# A nanobody against a Prochlorococcus YlxR domain-containing protein

The nanobody covered a patch of the Prochlorococcus YlxR domain-containing protein where a short strand lay beside a helix. Isoleucine and phenylalanine side chains filled the middle, with polar and charged residues around the rim. All structures here were predicted, and every verdict on binding was computed from them, not measured.

Target: MIQQRPVLRICISCRKTYDRKNLLKITKDHKQGIMFHKGMGRSAYICKSNKCYSDSKIKKKLQKALKTFLEPQFIEIFEKEITSYNDYPIEGI

Starting nanobody: DVQLVESGGGLVQPGGSLRLSCAASESLSPHQLLAWYRQGPGEQRELVAVIAGNGITSYADSVKGRFTISRDNAKNMVYLLMSNLRPEDTAVYYCNRVGAPPWGQGTQVTVSS

Backbone model:
Amino acid sequence: MIQQRPVLRICISCRKTYDRKNLLKITKDHKQGIMFHKGMGRSAYICKSNKCYSDSKIKKKLQKALKTFLEPQFIEIFEKEITSYNDYPIEGI
Amino acid sequence: DVQLVESGGGLVQPGGSLRLSCAASESLSPHQLLAWYRQGPGEQRELVAVIAGNGITSYADSVKGRFTISRDNAKNMVYLLMSNLRPEDTAVYYCNRVGAPPWGQGTQVTVSS
């Protein structure tokens, strides 16, 4: 579905509200497993900011939001994905 | 449902190499994480390598520098190249999507002198 107005979501780390386009979406899809950006099911949203991705509790928050255990290798993939976004200035509100 | 079939296992000597293959029955989404797992005798299944659709990888510490995961989305294949094999790498190896329930039969890798 294409939205003409911003769709707002809460970042699980800082708990502030942002336009979904500025957040990383992680989903546990019932059939397809854990997916970045896509999928249907339990989802968590995290802002693409150094503060939020370096949250010392991010693994625990993700596991709680997705209701699944996350292996260390997934956390490493997640960290690498977020670092690629931080190569550019972060938009302020 | 997507079926994932592992192959390429066998008996190898320590220091040897082996390439595992995993064939999916349907197209795999580039948004899915694909992984190889292994389960040794009396052990729980553990993740050894994961690959994202954009090619980013991560490995268990015990296999870093020795194992290489790759994927070919056009052929619906996932591979695990194993080098410098050790007896402790002996296990049934499984391919799956991270977090998805159907497991294949796996392929046995035995490293013994």
């Amino acid at each position: 579905m294409i939205q003409q107005r911003p769709v707002l979501r809460i970042c699980i780390s800082c708990r502030k509200t942002y336009d979904r386009k500025n957040l990383l979406k992680i989903t546990k899809d019932h059939k397809q497993g854990i997916m970045f950006h896509k999928g249907m099911g339990r989802s968590a949203y995290i802002c693409k900011s150094n503060k939020c991705y370096s949250d010392s509790k991010i693994k625990k928050k993700l596991q709680k939001a997705l209701k699944t255990f996350l292996e260390p290798q997934f956390i490493e993939i997640f960290e690498k994905e977020i670092t690629s976004y931080n190569d550019y200035p972060i938009e302020g509100i | 449902d997507v079926q994932l079939v592992e192959s390429g296992g066998g008996l190898v000597q320590p220091g040897g190499s082996l390439r595992l293959s995993c064939a999916a029955s349907e197209s795999l989404s580039p948004h899915q994480l694909l992984a190889w797992y292994r389960q040794g005798p009396g052990e729980q299944r553990e993740l050894v390598a994961v690959i994202a659709g954009n090619g980013i990888t991560s490995y268990a510490d015990s296999v870093k520098g020795r194992f290489t995961i790759s994927r070919d989305n056009a052929k619906n294949m996932v591979y695990l190249l194993m080098s410098n094999l050790r007896p402790e790498d002996t296990a049934v190896y499984y391919c799956n999507r991270v977090g998805a329930p159907p497991w294949g039969q796996g392929t046995q890798v035995t490293v013994s002198s």

Numbering ran sequentially along each chain, without an antibody scheme. Initially, binder L33 rested on target F36, F74 and I77, while binder H31 and V98 made backbone hydrogen bonds with the strand and CDR2 lay along the helix. Each design was made by mutating the template, the best nanobody up to that point.

## CDR2 and CDR3 along the helix and strand

Design 1 changed S to F at position 58 and R to K at position 97. Computed binding went down sharply. Binder S58 had hydrogen-bonded to target Q73 and E76, and binder R97 to the backbone of target K31. The variant could not be placed reliably, leaving its new contacts unknown and the blame undivided.

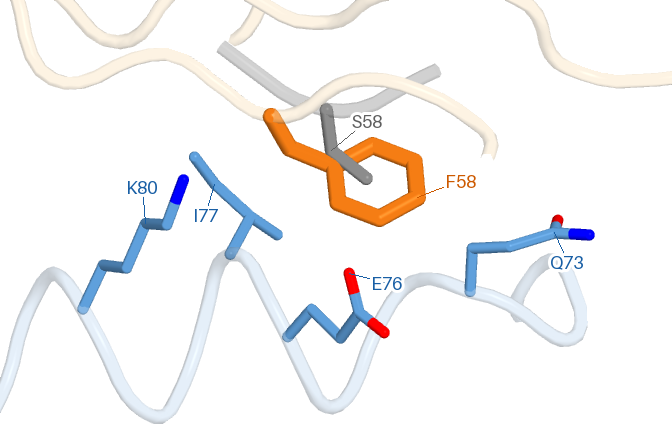
S to F at position 58, with the old side chain gray, the new one orange, and target Q73, E76, I77 and K80 blue. Dashes in these pictures mark polar contacts in a single prediction; the description keeps to bonds found in a majority of the models.

With G to Y at position 99, design 2 left computed binding about level. The glycine had only grazed the target, whereas the tyrosine touched target I34 and L70 and hydrogen-bonded to F69 and E71. Binder L33 and V98 also gained contacts with target I34. Why these additions brought no benefit was unclear, and the mutation was not kept.

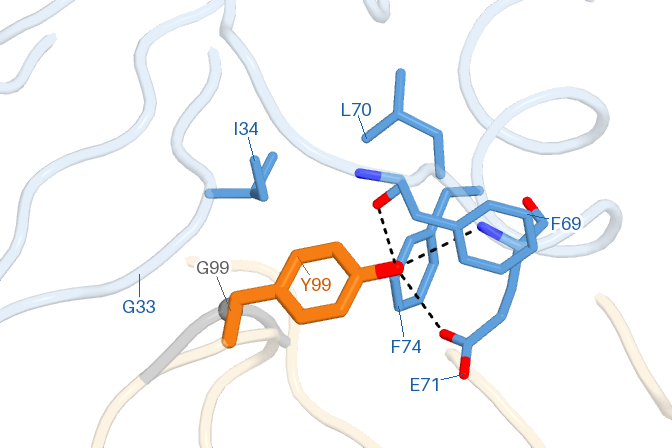
G to Y at position 99, near target I34, F69, L70 and E71.

Design 3 paired S to F at position 58 with A to I at position 100, and computed binding went down. Binder A100 had hardly reached the target, and no dependable complex emerged. Both designs carrying F58 had now lost ground, suggesting that the ring was too bulky against the helix, although it was never tested alone.

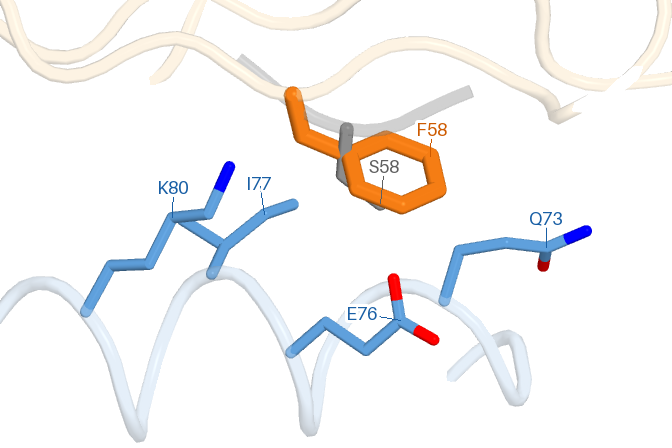
S to F at position 58, beside target Q73, E76, I77 and K80.

T to L at position 57, in design 4, made little difference to computed binding. Either residue hydrogen-bonded to target K80 through its own backbone, which probably explained the indifference to the side chain. The template stayed as it was.

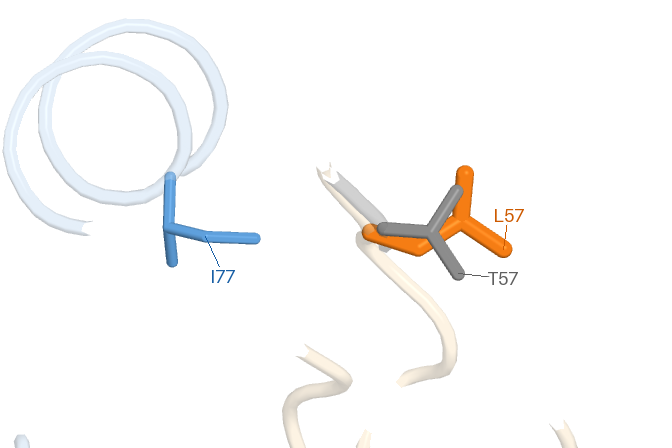
T to L at position 57, with target I77.

## The hydrophobic centre and its borders

Design 5 combined L to F at position 33 with T to V at position 57. Computed binding held roughly steady. Binder F33 retained the leucine's hydrophobic partners and added target I34, while binder V57 kept the backbone bond to target K80. Binder L47 lost its hydrogen bond to target Q73. The centre apparently had room for a nonpolar ring, but neither mutation was carried forward.

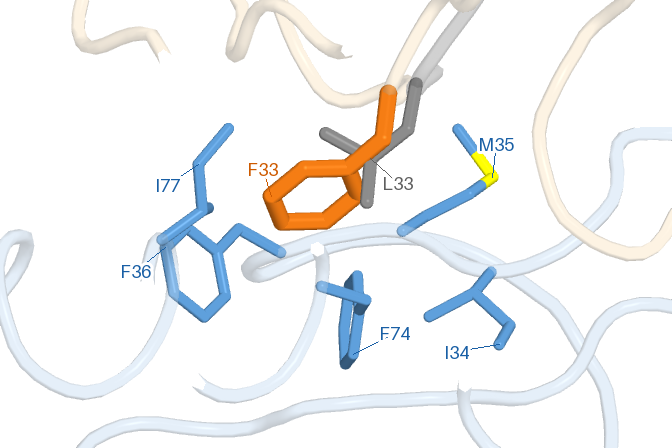
L to F at position 33, among target I34, F36, F74 and I77.

Design 6 changed Q to V at position 32 and V to Y at position 50. Computed binding went up greatly, and this became the template. Binder V32 gave up the glutamine's hydrogen bond but still lay against target Q32 and M35. Binder Y50 kept the contacts with target Q73 and I77 and also reached F74. Binder L33 and V98 settled against target I34, the former adding a backbone hydrogen bond. Fuller burial of the hydrophobic centre was a plausible cause, though the mutations were not separated.

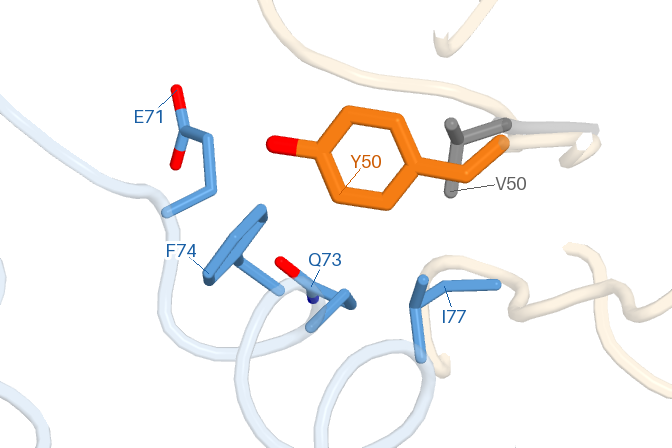
V to Y at position 50, facing target E71, Q73, F74 and I77.

After S to V at position 58 in design 7, computed binding went up. The serine had hydrogen-bonded to target Q73 and E76, whereas the valine sat against target E76, I77 and K80. A small nonpolar group probably suited the isoleucine and the carbon stems of its charged neighbours. The gain came even though binder H31 lost its hydrogen bonds to target F36, and V58 joined the template.

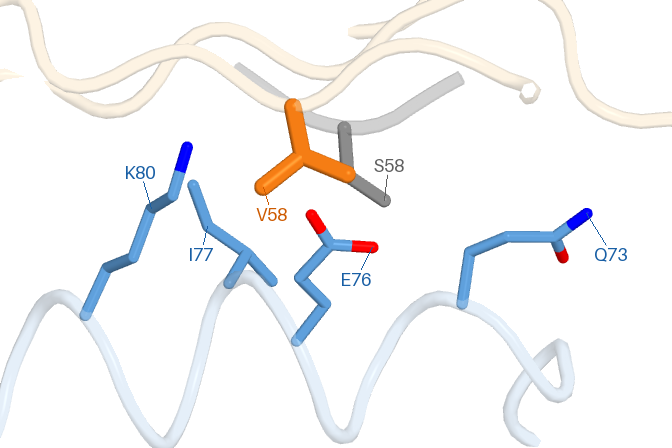
S to V at position 58, against target Q73, E76, I77 and K80.

Design 8 combined V to S at position 58 with V to L at position 98, sending computed binding far down. Binder V58 had covered the helix and V98 had lain against target I34, but the variant had no trustworthy placement. It differed from design 6 only by L98, which implicated the leucine beyond any cost of restoring serine.

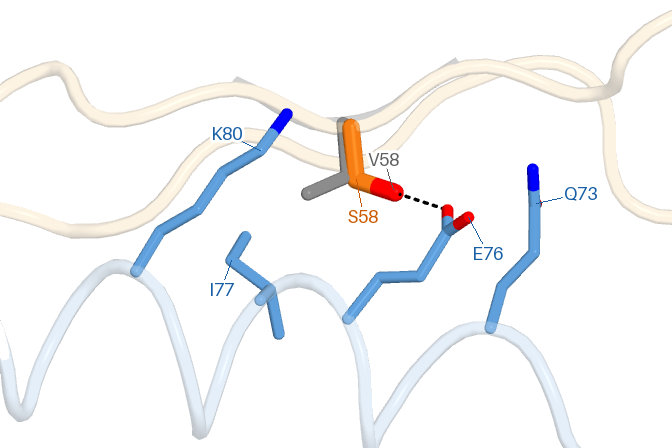
V to S at position 58, near target Q73, E76, I77 and K80.

In design 9, V to D at position 32 accompanied L to A at position 33. Computed binding dropped steeply, and the complex could not be modelled with confidence. Aspartate would have put a charge beside target M35, and alanine would have withdrawn much of the side chain covering target I34, F36, F74 and I77. Either could have been responsible.

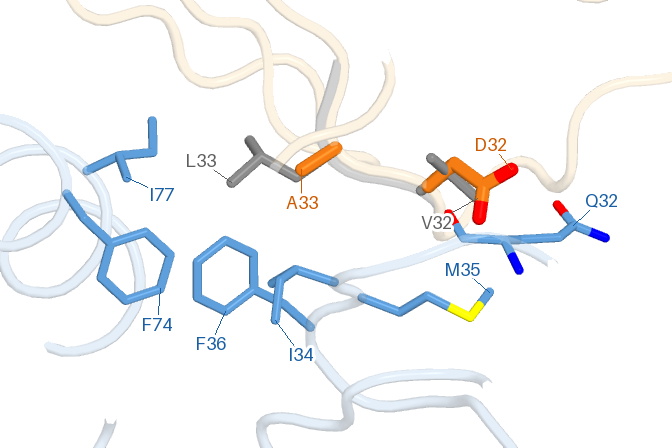
V to D at position 32 and L to A at position 33, laid onto the earlier design's pose beside target Q32, M35, F36 and F74.

## CDR1 and its neighbours at the strand and loops

Design 10 changed S to D at position 29 and T to R at position 57. Computed binding went up, and both mutations entered the template. Binder S29 had made a backbone hydrogen bond to target Q32; the aspartate instead touched target M35 and formed a salt bridge with K38, despite the like charge of target E91 nearby. Binder P30 met target P89, and binder H31 regained its backbone bond to target F36. Since binder R57 merely preserved the backbone bond to target K80, the aspartate seemed the likelier contributor, but it was not tested alone.

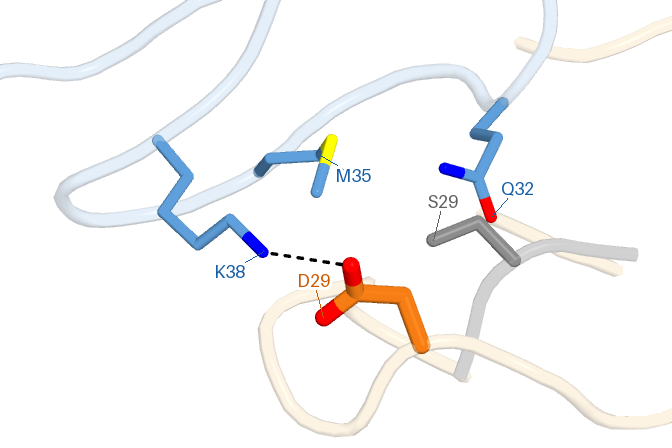
S to D at position 29, with target Q32, M35 and K38.

D to E at position 29 and L to Y at position 33 made up design 11, whose computed binding went down heavily. No reliable arrangement was found. Phenylalanine had been tolerated at position 33, so burying the tyrosine hydroxyl among nonpolar groups was one possible cost. The longer glutamate might also have disturbed the salt bridge to target K38.

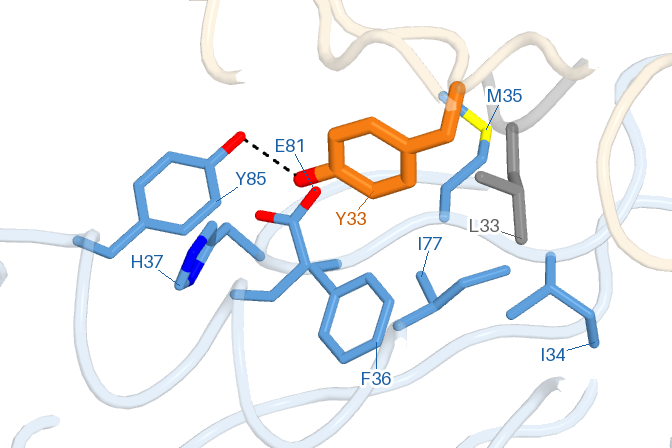
L to Y at position 33, near target I34, F36, I77 and E81.

For design 12, P to G at position 30 was joined by Y to F at position 50, and computed binding fell. The glycine lost the proline's contact with target P89 and only brushed Y88. Binder F50 kept the tyrosine's partners and added target E71. A more flexible CDR1 offered one explanation, although the missing hydroxyl could not be excluded.

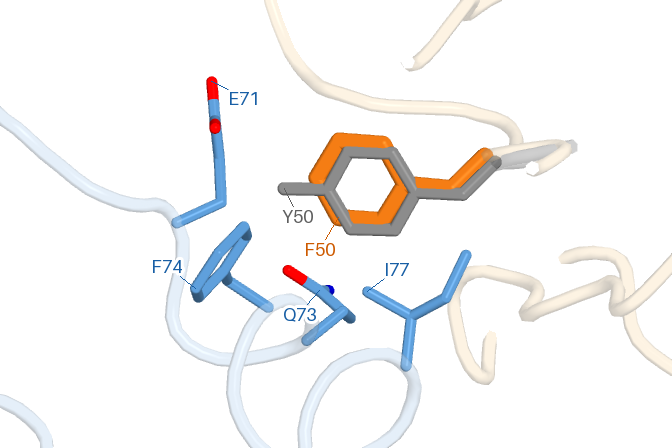
Y to F at position 50, beside target E71, Q73, F74 and I77.

Design 13 carried P to T at position 30 and V to L at position 98. Computed binding went a long way down. Unlike the proline, binder T30 had no lasting contact, and binder H31 lost its backbone bond to target F36 and its contact with Y88. Binder L98 still held target I34 and now reached F74. Given design 8, its extra length may have shifted the nanobody unfavorably, with the loss of proline possibly adding to the cost.

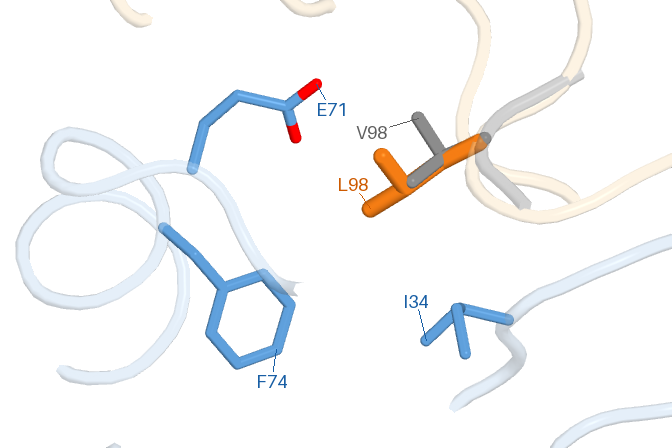
V to L at position 98, with target I34, E71 and F74.

When design 14 changed H to G at position 31 and N to G at position 54, computed binding went down. Binder G31 preserved the backbone bond to target F36 but lost the histidine's contacts with H37, K38 and Y88. Binder G54 lost the asparagine's hydrogen bond to target E81 and its contacts with N86 and Y88. Backbone pairing apparently could not make up for removing this pair of side chains.

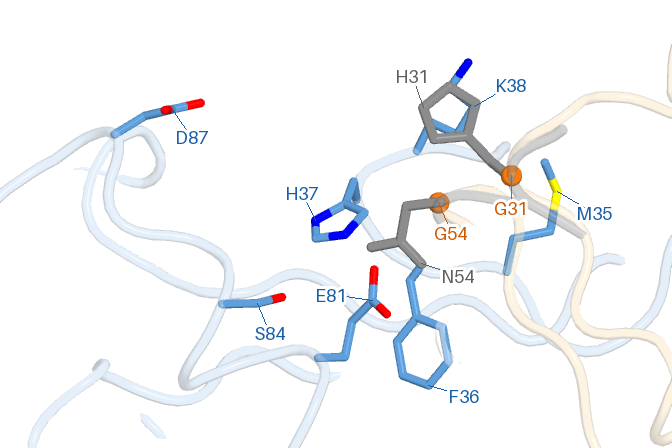
H to G at position 31 and N to G at position 54, near target F36, H37, K38 and E81.

Design 15, P to I at position 30, left computed binding essentially unchanged. The proline had touched target P89; the isoleucine also reached Y88 and E91, with a backbone hydrogen bond to the latter. Those contacts may have been offset by lost rigidity, and the template kept its proline.

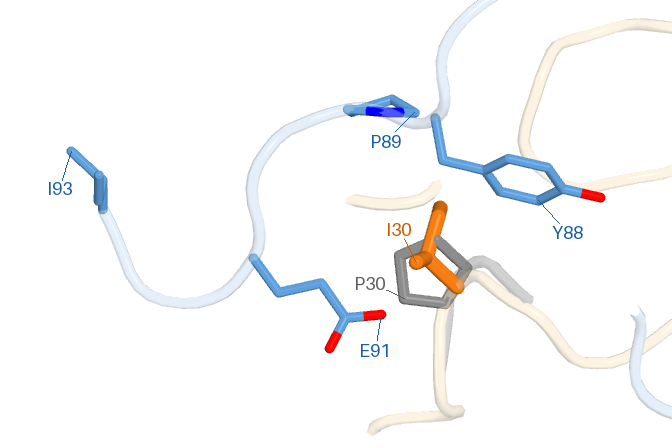
P to I at position 30, beside target Y88, P89, E91 and I93.

## CDR2 and the length of the helix

Design 16 brought together N to R at position 54 and R to I at position 97. Computed binding went down markedly. Binder R54 formed a salt bridge with target E81 and touched Y85 in place of N86 and Y88. Binder I97 lost the arginine's hydrogen bond to the backbone of target K31, and CDR1 lost contacts with target F36 and P89. The new charge pair evidently did not outweigh the combined disruption.

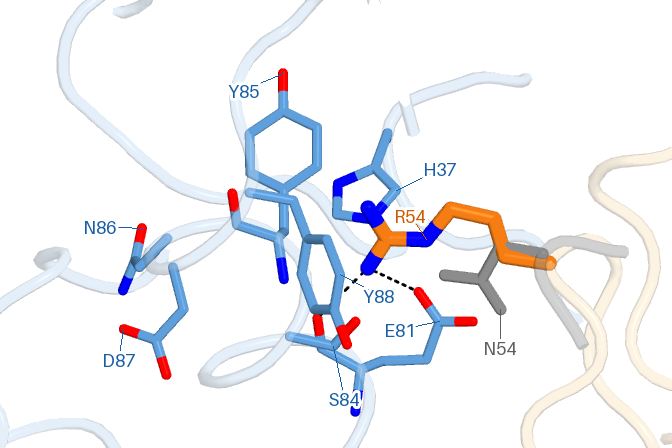
N to R at position 54, near target E81, Y85, N86 and Y88.

Y to V at position 50 and R to T at position 57, in design 17, brought computed binding down. The valine touched only target I77, giving up Q73 and F74, while the threonine maintained the backbone bond to target K80. Position 57 had tolerated other substitutions, so losing the aromatic ring was the more plausible cause.

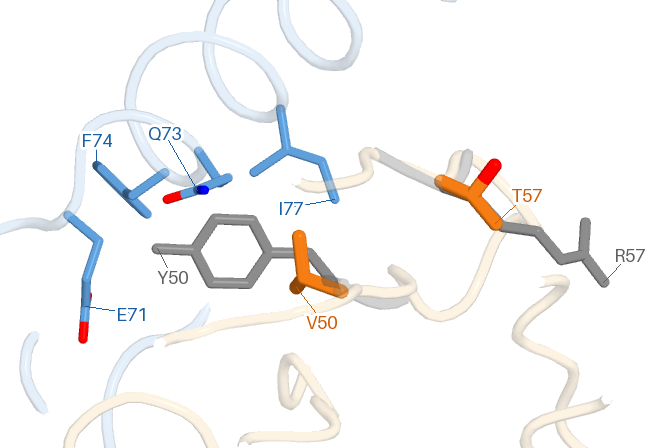
Y to V at position 50 and R to T at position 57, with target E71, Q73, F74 and I77.

Design 18 changed A to Y at position 52, and computed binding went down. The alanine had made only glancing contact, whereas the tyrosine pressed on target F36 and hydrogen-bonded to H37. Meanwhile, binder P30 and H31 lost their contacts with target P89 and Y88, respectively. The ring may have pushed that target loop and CDR1 apart.

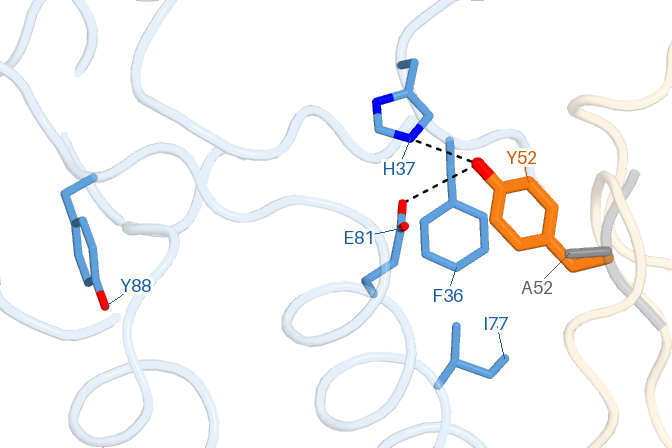
A to Y at position 52, among target F36, H37, I77, E81 and Y88.

## The whole interface

Design 10 was the best overall, with computed binding far above the start and a confidently predicted interface. It carried S to D at position 29, Q to V at position 32, V to Y at position 50, T to R at position 57 and S to V at position 58.

Final nanobody: DVQLVESGGGLVQPGGSLRLSCAASESLDPHVLLAWYRQGPGEQRELVAYIAGNGIRVYADSVKGRFTISRDNAKNMVYLLMSNLRPEDTAVYYCNRVGAPPWGQGTQVTVSS

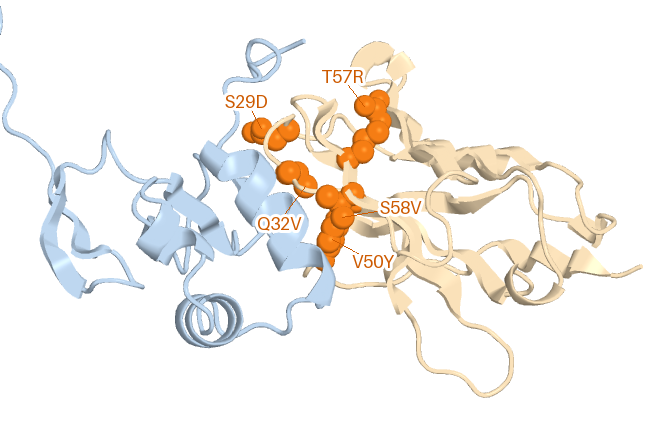
The final complex, with the target pale blue, the binder pale orange and side chains that differ from the start as orange spheres.

The predictions favored a binder that covered target I34, F36, F74 and I77 with well-fitted hydrophobic groups: leucine or phenylalanine at position 33, tyrosine at 50, and compact valines at 58 and 98. Of the retained mutations, only the valine at 58 was shown to help on its own. Binder positions 31, 33 and 98 paired with the target strand through their backbones, with valine alongside at 32.

At the rim, the favored binder had D29 near target K38, P30 and H31 against the target's loops, N54 at target E81, and R97 at the backbone of target K31. Position 57 accepted varied side chains, and position 30 accepted isoleucine.

The predictions disfavored tyrosine at 52 and leucine at 98. Less certainly, because the mutations came in pairs, they argued against phenylalanine at 58, aspartate at 32, alanine or tyrosine at 33, and stripping the rim down to glycine. Added contacts alone did not guarantee that computed binding would go up.